# A loop tryptophan on TraA and the antibody loops around it

A tryptophan in a loop dominates this site on the TraA protein from Actinomycetes. Its large, flat, mostly greasy side chain can be covered from several sides at once. Next to it lie a serine and a proline, and beyond them a helix offers both greasy and polar side chains. The binder is an antibody Fv, with heavy chain H and light chain L.

Everything here is computed, not measured: the structures are models, and each verdict on binding reflects how a structure prediction model rated the interface.

Target sequence: MSLILGEPTFTKTSEIRDYCENGRKLIRPLANEFRIASEELKAALKEIPGQSPWLLGADSKVRAMIVAKHLEHAAEGVEATCAGLIRTWLSFDKHFLQDMKKSKRAFDIKG

Starting binder: VH: EVQLVESGGGLVQPGGSLRLSCAASGYDFEDHYNHWVRQAPGKGLEWVGMIVALIKDTRFNPNFKDRFTISADTSKNTAYLQMNSLRAEDTAVYYCATLGPSISTIDYWGQGTLVTVSS VL: DIQMTQSPSSLSASVGDRVTITCKSSQSLYFSRSGKNFLAWYQQKPGKAPKLLIYWASTLFSGVPSRFSGSGSGTDFTLTISSLQPEDFATYYCQQLYSLPATFGQGTKVEIK

Computed backbone of the complex, before any changes:
Amino acid sequence: MSLILGEPTFTKTSEIRDYCENGRKLIRPLANEFRIASEELKAALKEIPGQSPWLLGADSKVRAMIVAKHLEHAAEGVEATCAGLIRTWLSFDKHFLQDMKKSKRAFDIKG
Amino acid sequence: EVQLVESGGGLVQPGGSLRLSCAASGYDFEDHYNHWVRQAPGKGLEWVGMIVALIKDTRFNPNFKDRFTISADTSKNTAYLQMNSLRAEDTAVYYCATLGPSISTIDYWGQGTLVTVSS
Amino acid sequence: DIQMTQSPSSLSASVGDRVTITCKSSQSLYFSRSGKNFLAWYQQKPGKAPKLLIYWASTLFSGVPSRFSGSGSGTDFTLTISSLQPEDFATYYCQQLYSLPATFGQGTKVEIK
Repeated sequence: MSLILGEPTFTKTSEIRDYCENGRKLIRPLANEFRIASEELKAALKEIPGQSPWLLGADSKVRAMIVAKHLEHAAEGVEATCAGLIRTWLSFDKHFLQDMKKSKRAFDIKG
Repeated sequence: EVQLVESGGGLVQPGGSLRLSCAASGYDFEDHYNHWVRQAPGKGLEWVGMIVALIKDTRFNPNFKDRFTISADTSKNTAYLQMNSLRAEDTAVYYCATLGPSISTIDYWGQGTLVTVSS
Repeated sequence: DIQMTQSPSSLSASVGDRVTITCKSSQSLYFSRSGKNFLAWYQQKPGKAPKLLIYWASTLFSGVPSRFSGSGSGTDFTLTISSLQPEDFATYYCQQLYSLPATFGQGTKVEIK
């Protein structure tokens, strides 16, 4: 089984940045796709006739909103994951690159 | 296993307020209807209202509109019943209860919490 | 609101007796799209929460003894206990969930004779 983003071998600053950016680029479109799918799913499920008279037969509409909400939450999860990838790069810059600007040779020696 | 635990009952004077809590576990709390049902001493059962926390859909028995509100905190798996302008006839055991995927039944009940409204 | 009327209000019976409780609704509880009657029966013992026995008028809830049965359609419903056991002395409620607000019958107390 191969890794979708390739093997994570980090020997240069650019490899860290590129991994985070490539991961973000790969998954970020799914946020919008899941939102579109959520609305389509809600619309399709609302067309199913309710099997209970409760809520004047609107019980399937309520259930459709419940089911579709989980897909909206999945879209939010994609956005949070993308934010995490951005924060990984920013955290590396904050915690390591400031020190490496003082001693430029150390990271270059390692790769 | 499904568990529902009510709390917040007690003695209160007419015109007072109380907030009841229902801590839920053992099921996907936000995904289900969560009900409040009450029972006055020596009397039958009366449906108060319900909420689906995930979509914030709340329904009430008209008898309690304007005096009672239902809310939920999904991070705590807890439903709330805020009771205001309490009257002697609001004295009852208050149960929280939940439906499974079907809205035609109430499957699981808590043990209830007693509210006494007396001067 | 749909009014639910139970009969009798109380009864006395012995272990082994056949017990019948009736429930009448002010409107039909039958929903043609699903073919179901939206009526449930509950058992409640003193100091305890109600327990579901029967839903959709005649469907036995999981774990409920087979001596319990429900029948009826439309506006007239019956709970039957075929052979009363010591643990069956309780109050029984019917409940409609055809329309909001959900409403319950006034209860039927089954006592030891």

Binder residues carry the prefix H: or L:, target residues carry none, and numbering runs sequentially along each chain.

In the starting template, target W54 is surrounded by H:Y33, H:H35, H:M50, H:L99, H:I103, L:L97 and L:L100. In CDR-H2, H:V52, H:L54 and H:I55 cover the helix around I66, while H:D31 hydrogen-bonds to H70. L:F31, L:F38 and L:Y98 lie against the loop from Q51 to P53. The side chains of L:R33 and L:S34 hydrogen-bond to the backbone of G50 and Q51.

## Step 1: L:F31P

The L:F31P variant's engagement with the target likely fades, so the template stays unchanged. L:F31 sits in CDR-L1, its ring against Q51, S52 and P53. The model gives no reliable placement for the proline. A plausible reason is that proline, small and without an aromatic ring, covers less of this surface.

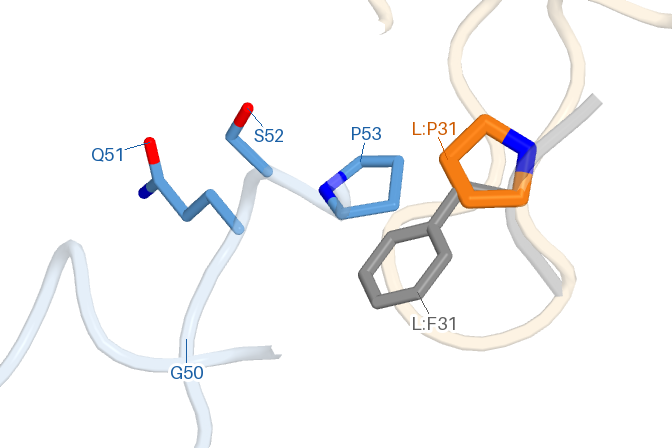
Close-up of L:F31P, with the old side chain in gray, the new one in orange and target residues G50, Q51, S52 and P53 in blue. The close-ups each come from a single predicted structure, whose polar contacts are dashed; a bond that most other predictions lack is treated as absent in the text.

## Step 2: H:D57G + L:F31W + L:L100V

The binder is changed by H:D57G + L:F31W + L:L100V. What follows for binding is a predicted impairment, and the template is kept. H:D57, in CDR-H2, only grazes V62 beforehand; L:F31 covers the Q51 to P53 stretch, and L:L100, in CDR-L3, touches W54 and L55. None of the replacements is placed with confidence. Valine is smaller than leucine and may fill less space beside W54, but the three mutations cannot be separated.

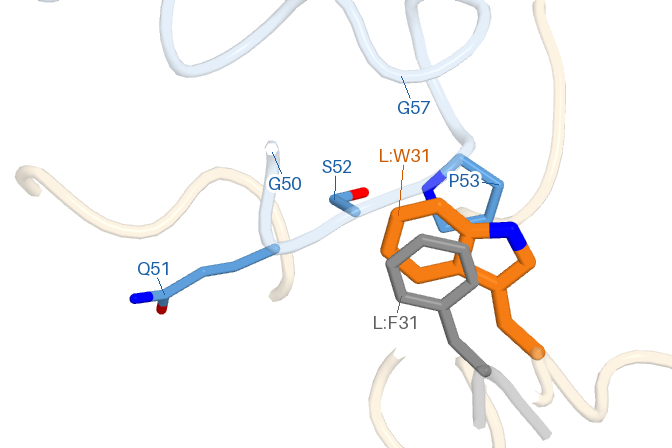
Close-up of L:F31W near target residues G50, Q51, S52, P53 and G57.

## Step 3: H:I55F + H:I103P + L:F31Y

Following H:I55F + H:I103P + L:F31Y, binding to the target is predicted to be reduced. The template holds. H:I55 rests on M65 and I66 of the helix, and H:I103, in CDR-H3, reaches S52, W54 and D59. The new side chains have no dependable modelled position, so their contacts are unknown. Proline's rigidity may disturb CDR-H3, yet the grouping leaves open which mutation matters. In particular, it does not condemn tyrosine at L:31.

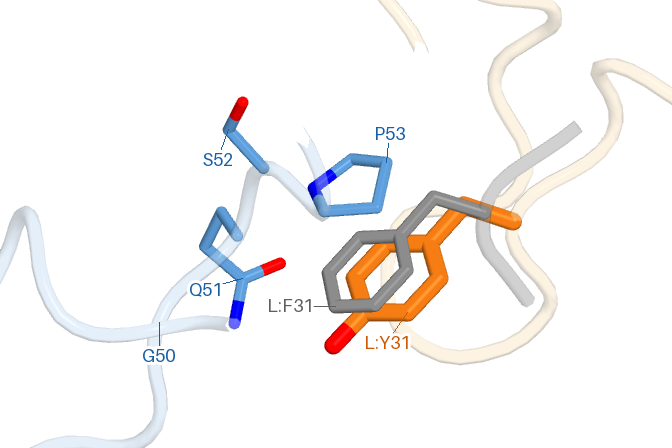
Close-up of L:F31Y near target residues G50, Q51, S52 and P53.

## Step 4: H:D31V

H:D31V leaves the binder a weaker binder, by prediction, and the template is not replaced. The aspartate, in CDR-H1, hydrogen-bonds to target H70. Valine's own pose is uncertain, but its side chain cannot form a hydrogen bond. Losing that polar partner for the histidine is the likely reason, and here the mutation stands alone.

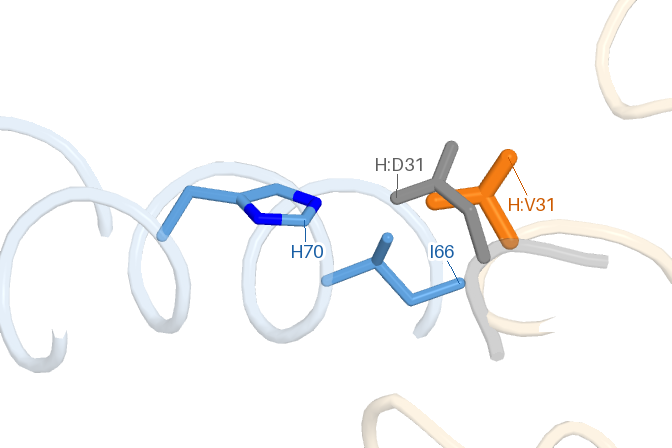
Close-up of H:D31V, laid onto the earlier design's pose, with target residues I66 and H70.

## Step 5: H:D31R + H:I55D + L:S34T

If H:D31R + H:I55D + L:S34T goes ahead, the template is expected to remain the better binder of the target. It therefore carries on. Before the change, H:D31 bonds to H70, H:I55 covers M65 and I66, and the L:S34 side chain bonds to the backbone of Q51. No trustworthy pose shows what replaces these contacts. Aspartate at H:55 would set a charge against greasy M65 and I66, a likely penalty, though its share of the loss is unknown.

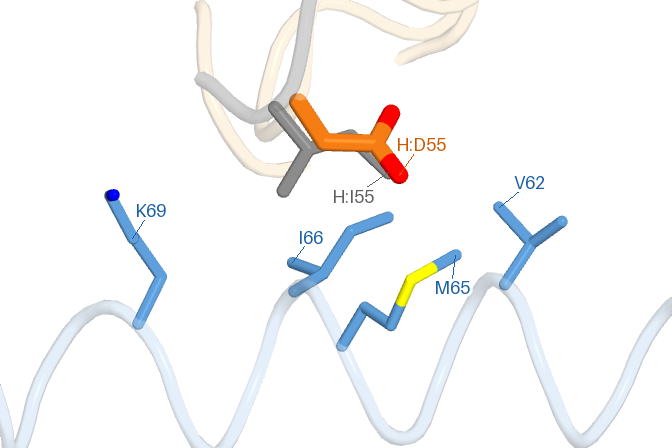
Close-up of H:I55D, laid onto the earlier design's pose, with target residues V62, M65, I66 and K69.

## Step 6: L:L97T

Affinity of the binder for the target following L:L97T, with the template as reference, is predicted to be maintained. With no clear gain, the template keeps its leucine. L:L97, in CDR-L3, lies against W54, whereas the shorter threonine only skims it. H:I103 also loses its contact with D59. Since so many other residues surround W54, this one contact may be dispensable.

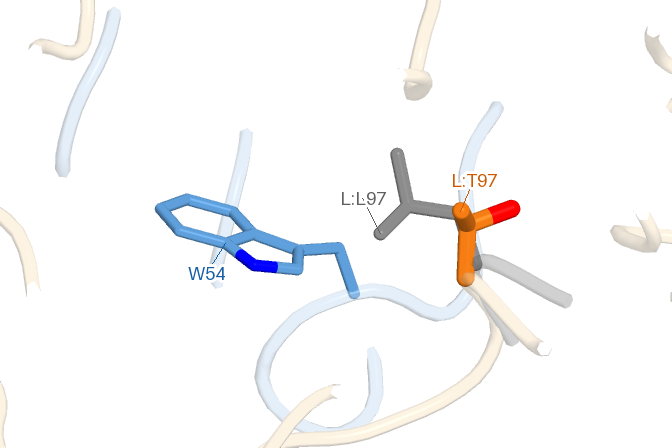
Close-up of L:L97T beside target residue W54.

## Step 7: H:Y33L + H:V52F + H:I103F + L:F38L

The engagement of the H:Y33L + H:V52F + H:I103F + L:F38L variant with the target likely fades, and the template stands. H:Y33 and H:I103 both touch W54, H:V52 sits on I66, and L:F38 covers S52 and P53. The model is unsure where any of the four new side chains goes. Two aromatic rings are lost and two are added elsewhere, so the mismatch may be one of size and shape. No single mutation can be blamed.

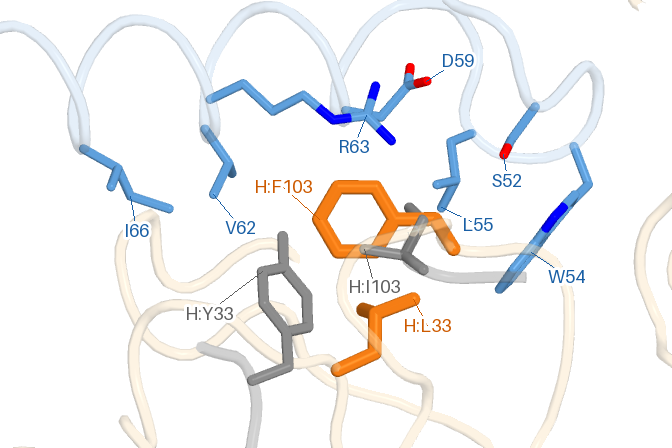
Close-up of H:I103F and H:Y33L near target residues S52, W54, L55, D59, V62, R63 and I66.

## Step 8: H:D31E + H:L99M + L:F31Y

The binder is changed by H:D31E + H:L99M + L:F31Y. What follows for binding is a predicted enhancement, and all three mutations enter the template. The contacts at these positions persist: H:E31 still hydrogen-bonds to H70, H:M99 still lies on W54, and L:Y31 still covers Q51, S52 and P53. Nearby, H:S104 gains a hydrogen bond to S52, while H:H35, H:I103 and L:L100 each lose a contact. Glutamate keeps aspartate's negative charge, which may be why the H70 bond survives. The source of the gain cannot be assigned.

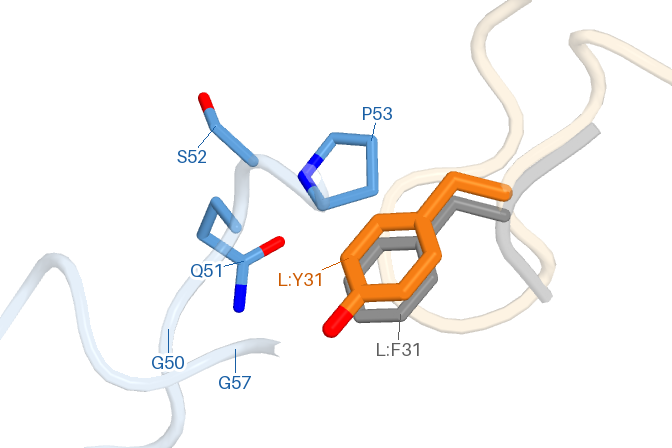
Close-up of L:F31Y near target residues G50, Q51, S52, P53 and G57.

## Step 9: H:D57F

Following H:D57F, binding to the target is predicted to be enhanced, and the template now carries phenylalanine at H:57. The former aspartate hardly reaches V62; the new ring covers both L55 and V62. H:E31 also gains contact with I66, while H:R59 lets go of L55. A greasy ring probably suits these two greasy target residues better than a charged side chain. The mutation is alone, so the gain is its own.

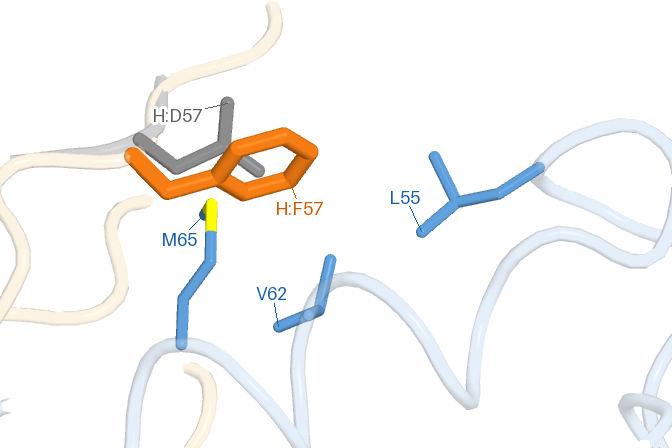
Close-up of H:D57F near target residues L55, V62 and M65.

## Step 10: H:H32N + H:P101H + H:S104D + L:A102F

H:H32N + H:P101H + H:S104D + L:A102F leaves the binder a stronger binder, by prediction, and all four mutations join the template. H:H101 now rests on R63, which the proline only brushed, and L:F102 reaches W54, which the alanine did not. H:D104 keeps the hydrogen bond to S52, and H:N32, like the histidine before it, has no steady contact. H:Y33 gains L55, while H:M50 and L:L97 withdraw from W54. The added ring at L:102 may compensate for those losses, but the credit belongs to the group.

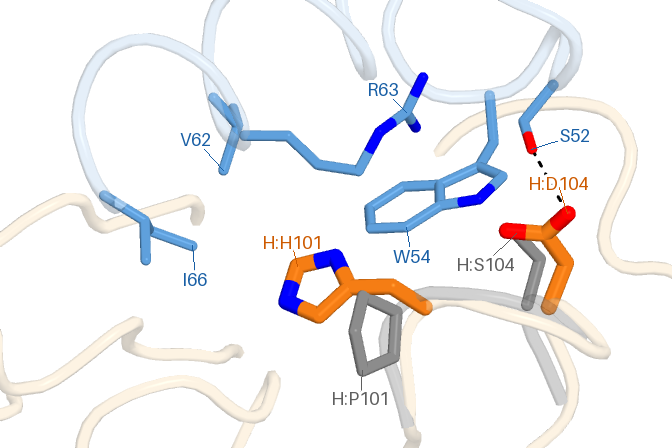
Close-up of H:S104D and H:P101H near target residues S52, W54, V62, R63 and I66.

## Step 11: H:E30K + L:F38E + L:Y98A + L:F102Y

If H:E30K + L:F38E + L:Y98A + L:F102Y goes ahead, the template is expected to remain by far the better binder of the target, and it is retained. L:E38 keeps P53 but loses S52. L:A98 hardly meets P53 and drops the backbone-to-backbone hydrogen bond with W54, which L:Y102 now only grazes. H:K30 merely brushes H70, as the glutamate did. The H:D104 bond to S52 also disappears. Together, the light-chain changes remove much greasy and aromatic cover, a likely cause of so large a drop.

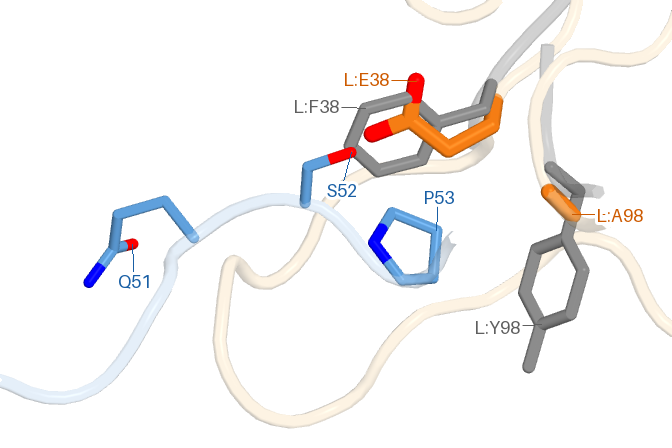
Close-up of L:F38E and L:Y98A near target residues Q51, S52 and P53.

## Step 12: H:F57W + L:Y31M + L:F102Y

Affinity of the binder for the target following H:F57W + L:Y31M + L:F102Y, with the template as reference, is predicted to decrease. None of the three is adopted. The contacts do not make this obvious: H:W57 adds W54 and M65 to its neighbors, L:M31 holds the same three residues, and L:Y102 gains a hydrogen bond to W54. Elsewhere, H:Y33 leaves L55, H:M99 leaves W54, and H:D104 loses its bond to S52. The larger tryptophan may displace neighbors, but this remains a guess.

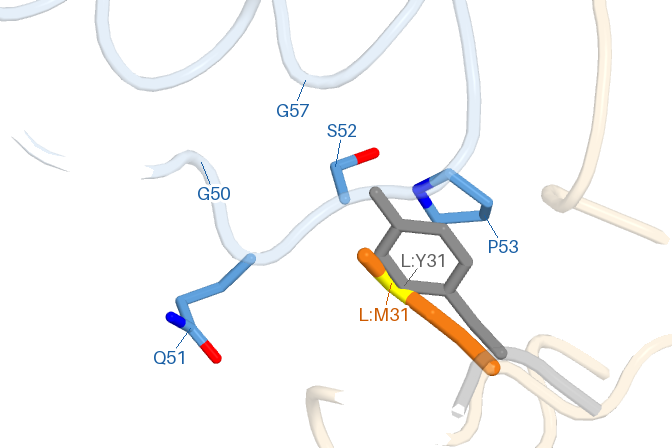
Close-up of L:Y31M near target residues G50, Q51, S52, P53 and G57.

## Step 13: H:D104P + L:L97E + L:L100P

The engagement of the H:D104P + L:L97E + L:L100P variant with the target likely fades, and the template is untouched. H:P104 only skims S52 and W54 where the aspartate had hydrogen-bonded to S52. L:E97 has as little hold on W54 as the leucine now does, and L:P100 still touches that tryptophan. Proline's side chain cannot hydrogen-bond, which may explain part of the loss.

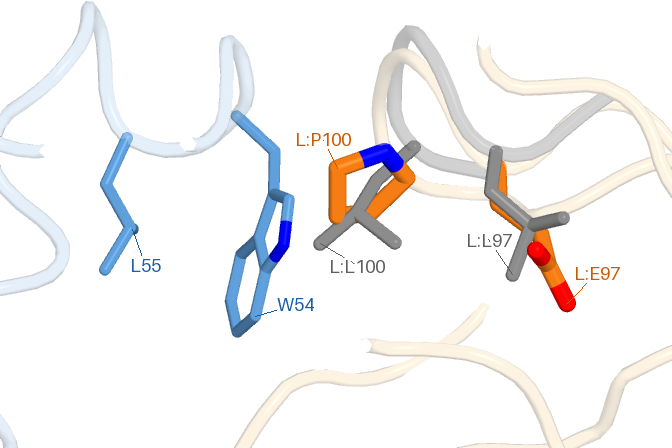
Close-up of L:L100P and L:L97E near target residues W54 and L55.

## Step 14: L:Y98R

The binder is changed by L:Y98R. What follows for binding is no net effect, by prediction, so the template keeps its tyrosine. L:R98 still covers P53 and retains the backbone-to-backbone hydrogen bond with W54. H:I55 gains V62 and H:D104 gains a bond to W54, while L:Y31 loses S52. Arginine's long chain can probably cover the proline much as tyrosine does, unlike the short alanine of step 11.

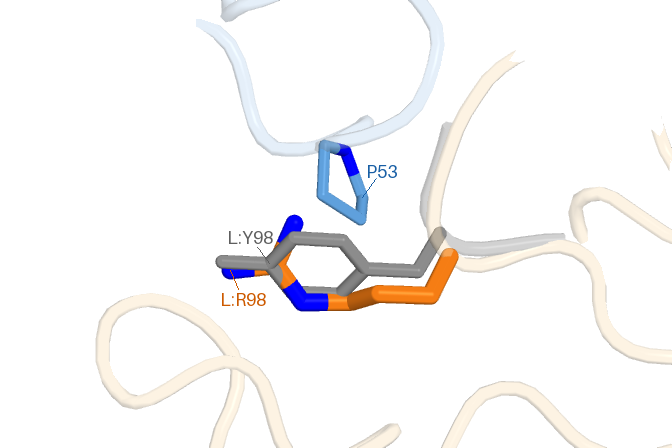
Close-up of L:Y98R beside target residue P53.

## The final design

The best design is the template from step 10, predicted to bind far better than the starting binder.

Final sequence: VH: EVQLVESGGGLVQPGGSLRLSCAASGYDFEENYNHWVRQAPGKGLEWVGMIVALIKFTRFNPNFKDRFTISADTSKNTAYLQMNSLRAEDTAVYYCATMGHSIDTIDYWGQGTLVTVSS VL: DIQMTQSPSSLSASVGDRVTITCKSSQSLYYSRSGKNFLAWYQQKPGKAPKLLIYWASTLFSGVPSRFSGSGSGTDFTLTISSLQPEDFATYYCQQLYSLPFTFGQGTKVEIK

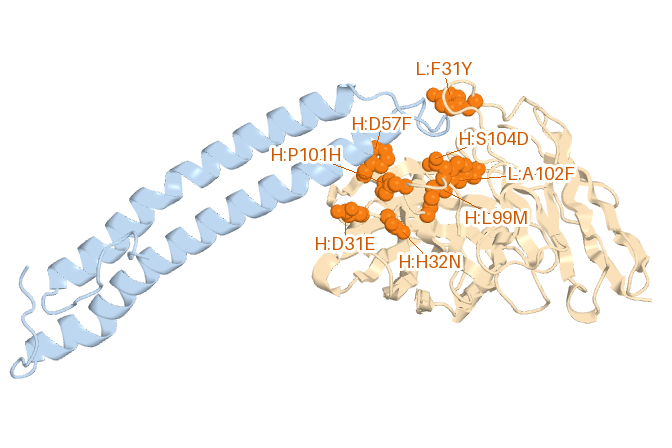
The whole final complex, with the target in pale blue, the binder in pale orange and the side chains that differ from the start as orange spheres.

## What this target wants from a binder

The predictions favor greasy and aromatic cover around W54, with H:Y33, H:M99, L:L100 and L:F102 supplying it in the final model. L:97 seems less demanding, since threonine is tolerated there. Phenylalanine at L:102 arrives with a gain, and tyrosine there appears only in losing groups.

The clearest single gain is phenylalanine at H:57, over L55 and V62. Glycine and tryptophan there both come in losing groups, so neither is judged alone.

H:31 should be acidic, to hydrogen-bond with H70: valine alone loses, arginine loses in company, and glutamate belongs to a winning group. Along the helix, H:V52, H:L54 and H:I55 offer greasy contact, and the changes made at H:52 and H:55 all fall in losing groups.

Against S52 and P53, the predictions favor an aromatic residue at L:31, where proline alone loses, and phenylalanine at L:38. L:98 needs reach, from tyrosine or arginine, and alanine there is best avoided. At H:104, aspartate bonds to S52 and proline looks unsuitable, while histidine at H:101 adds contact with R63. The evidence for these last two positions comes only from grouped mutations and should be held loosely.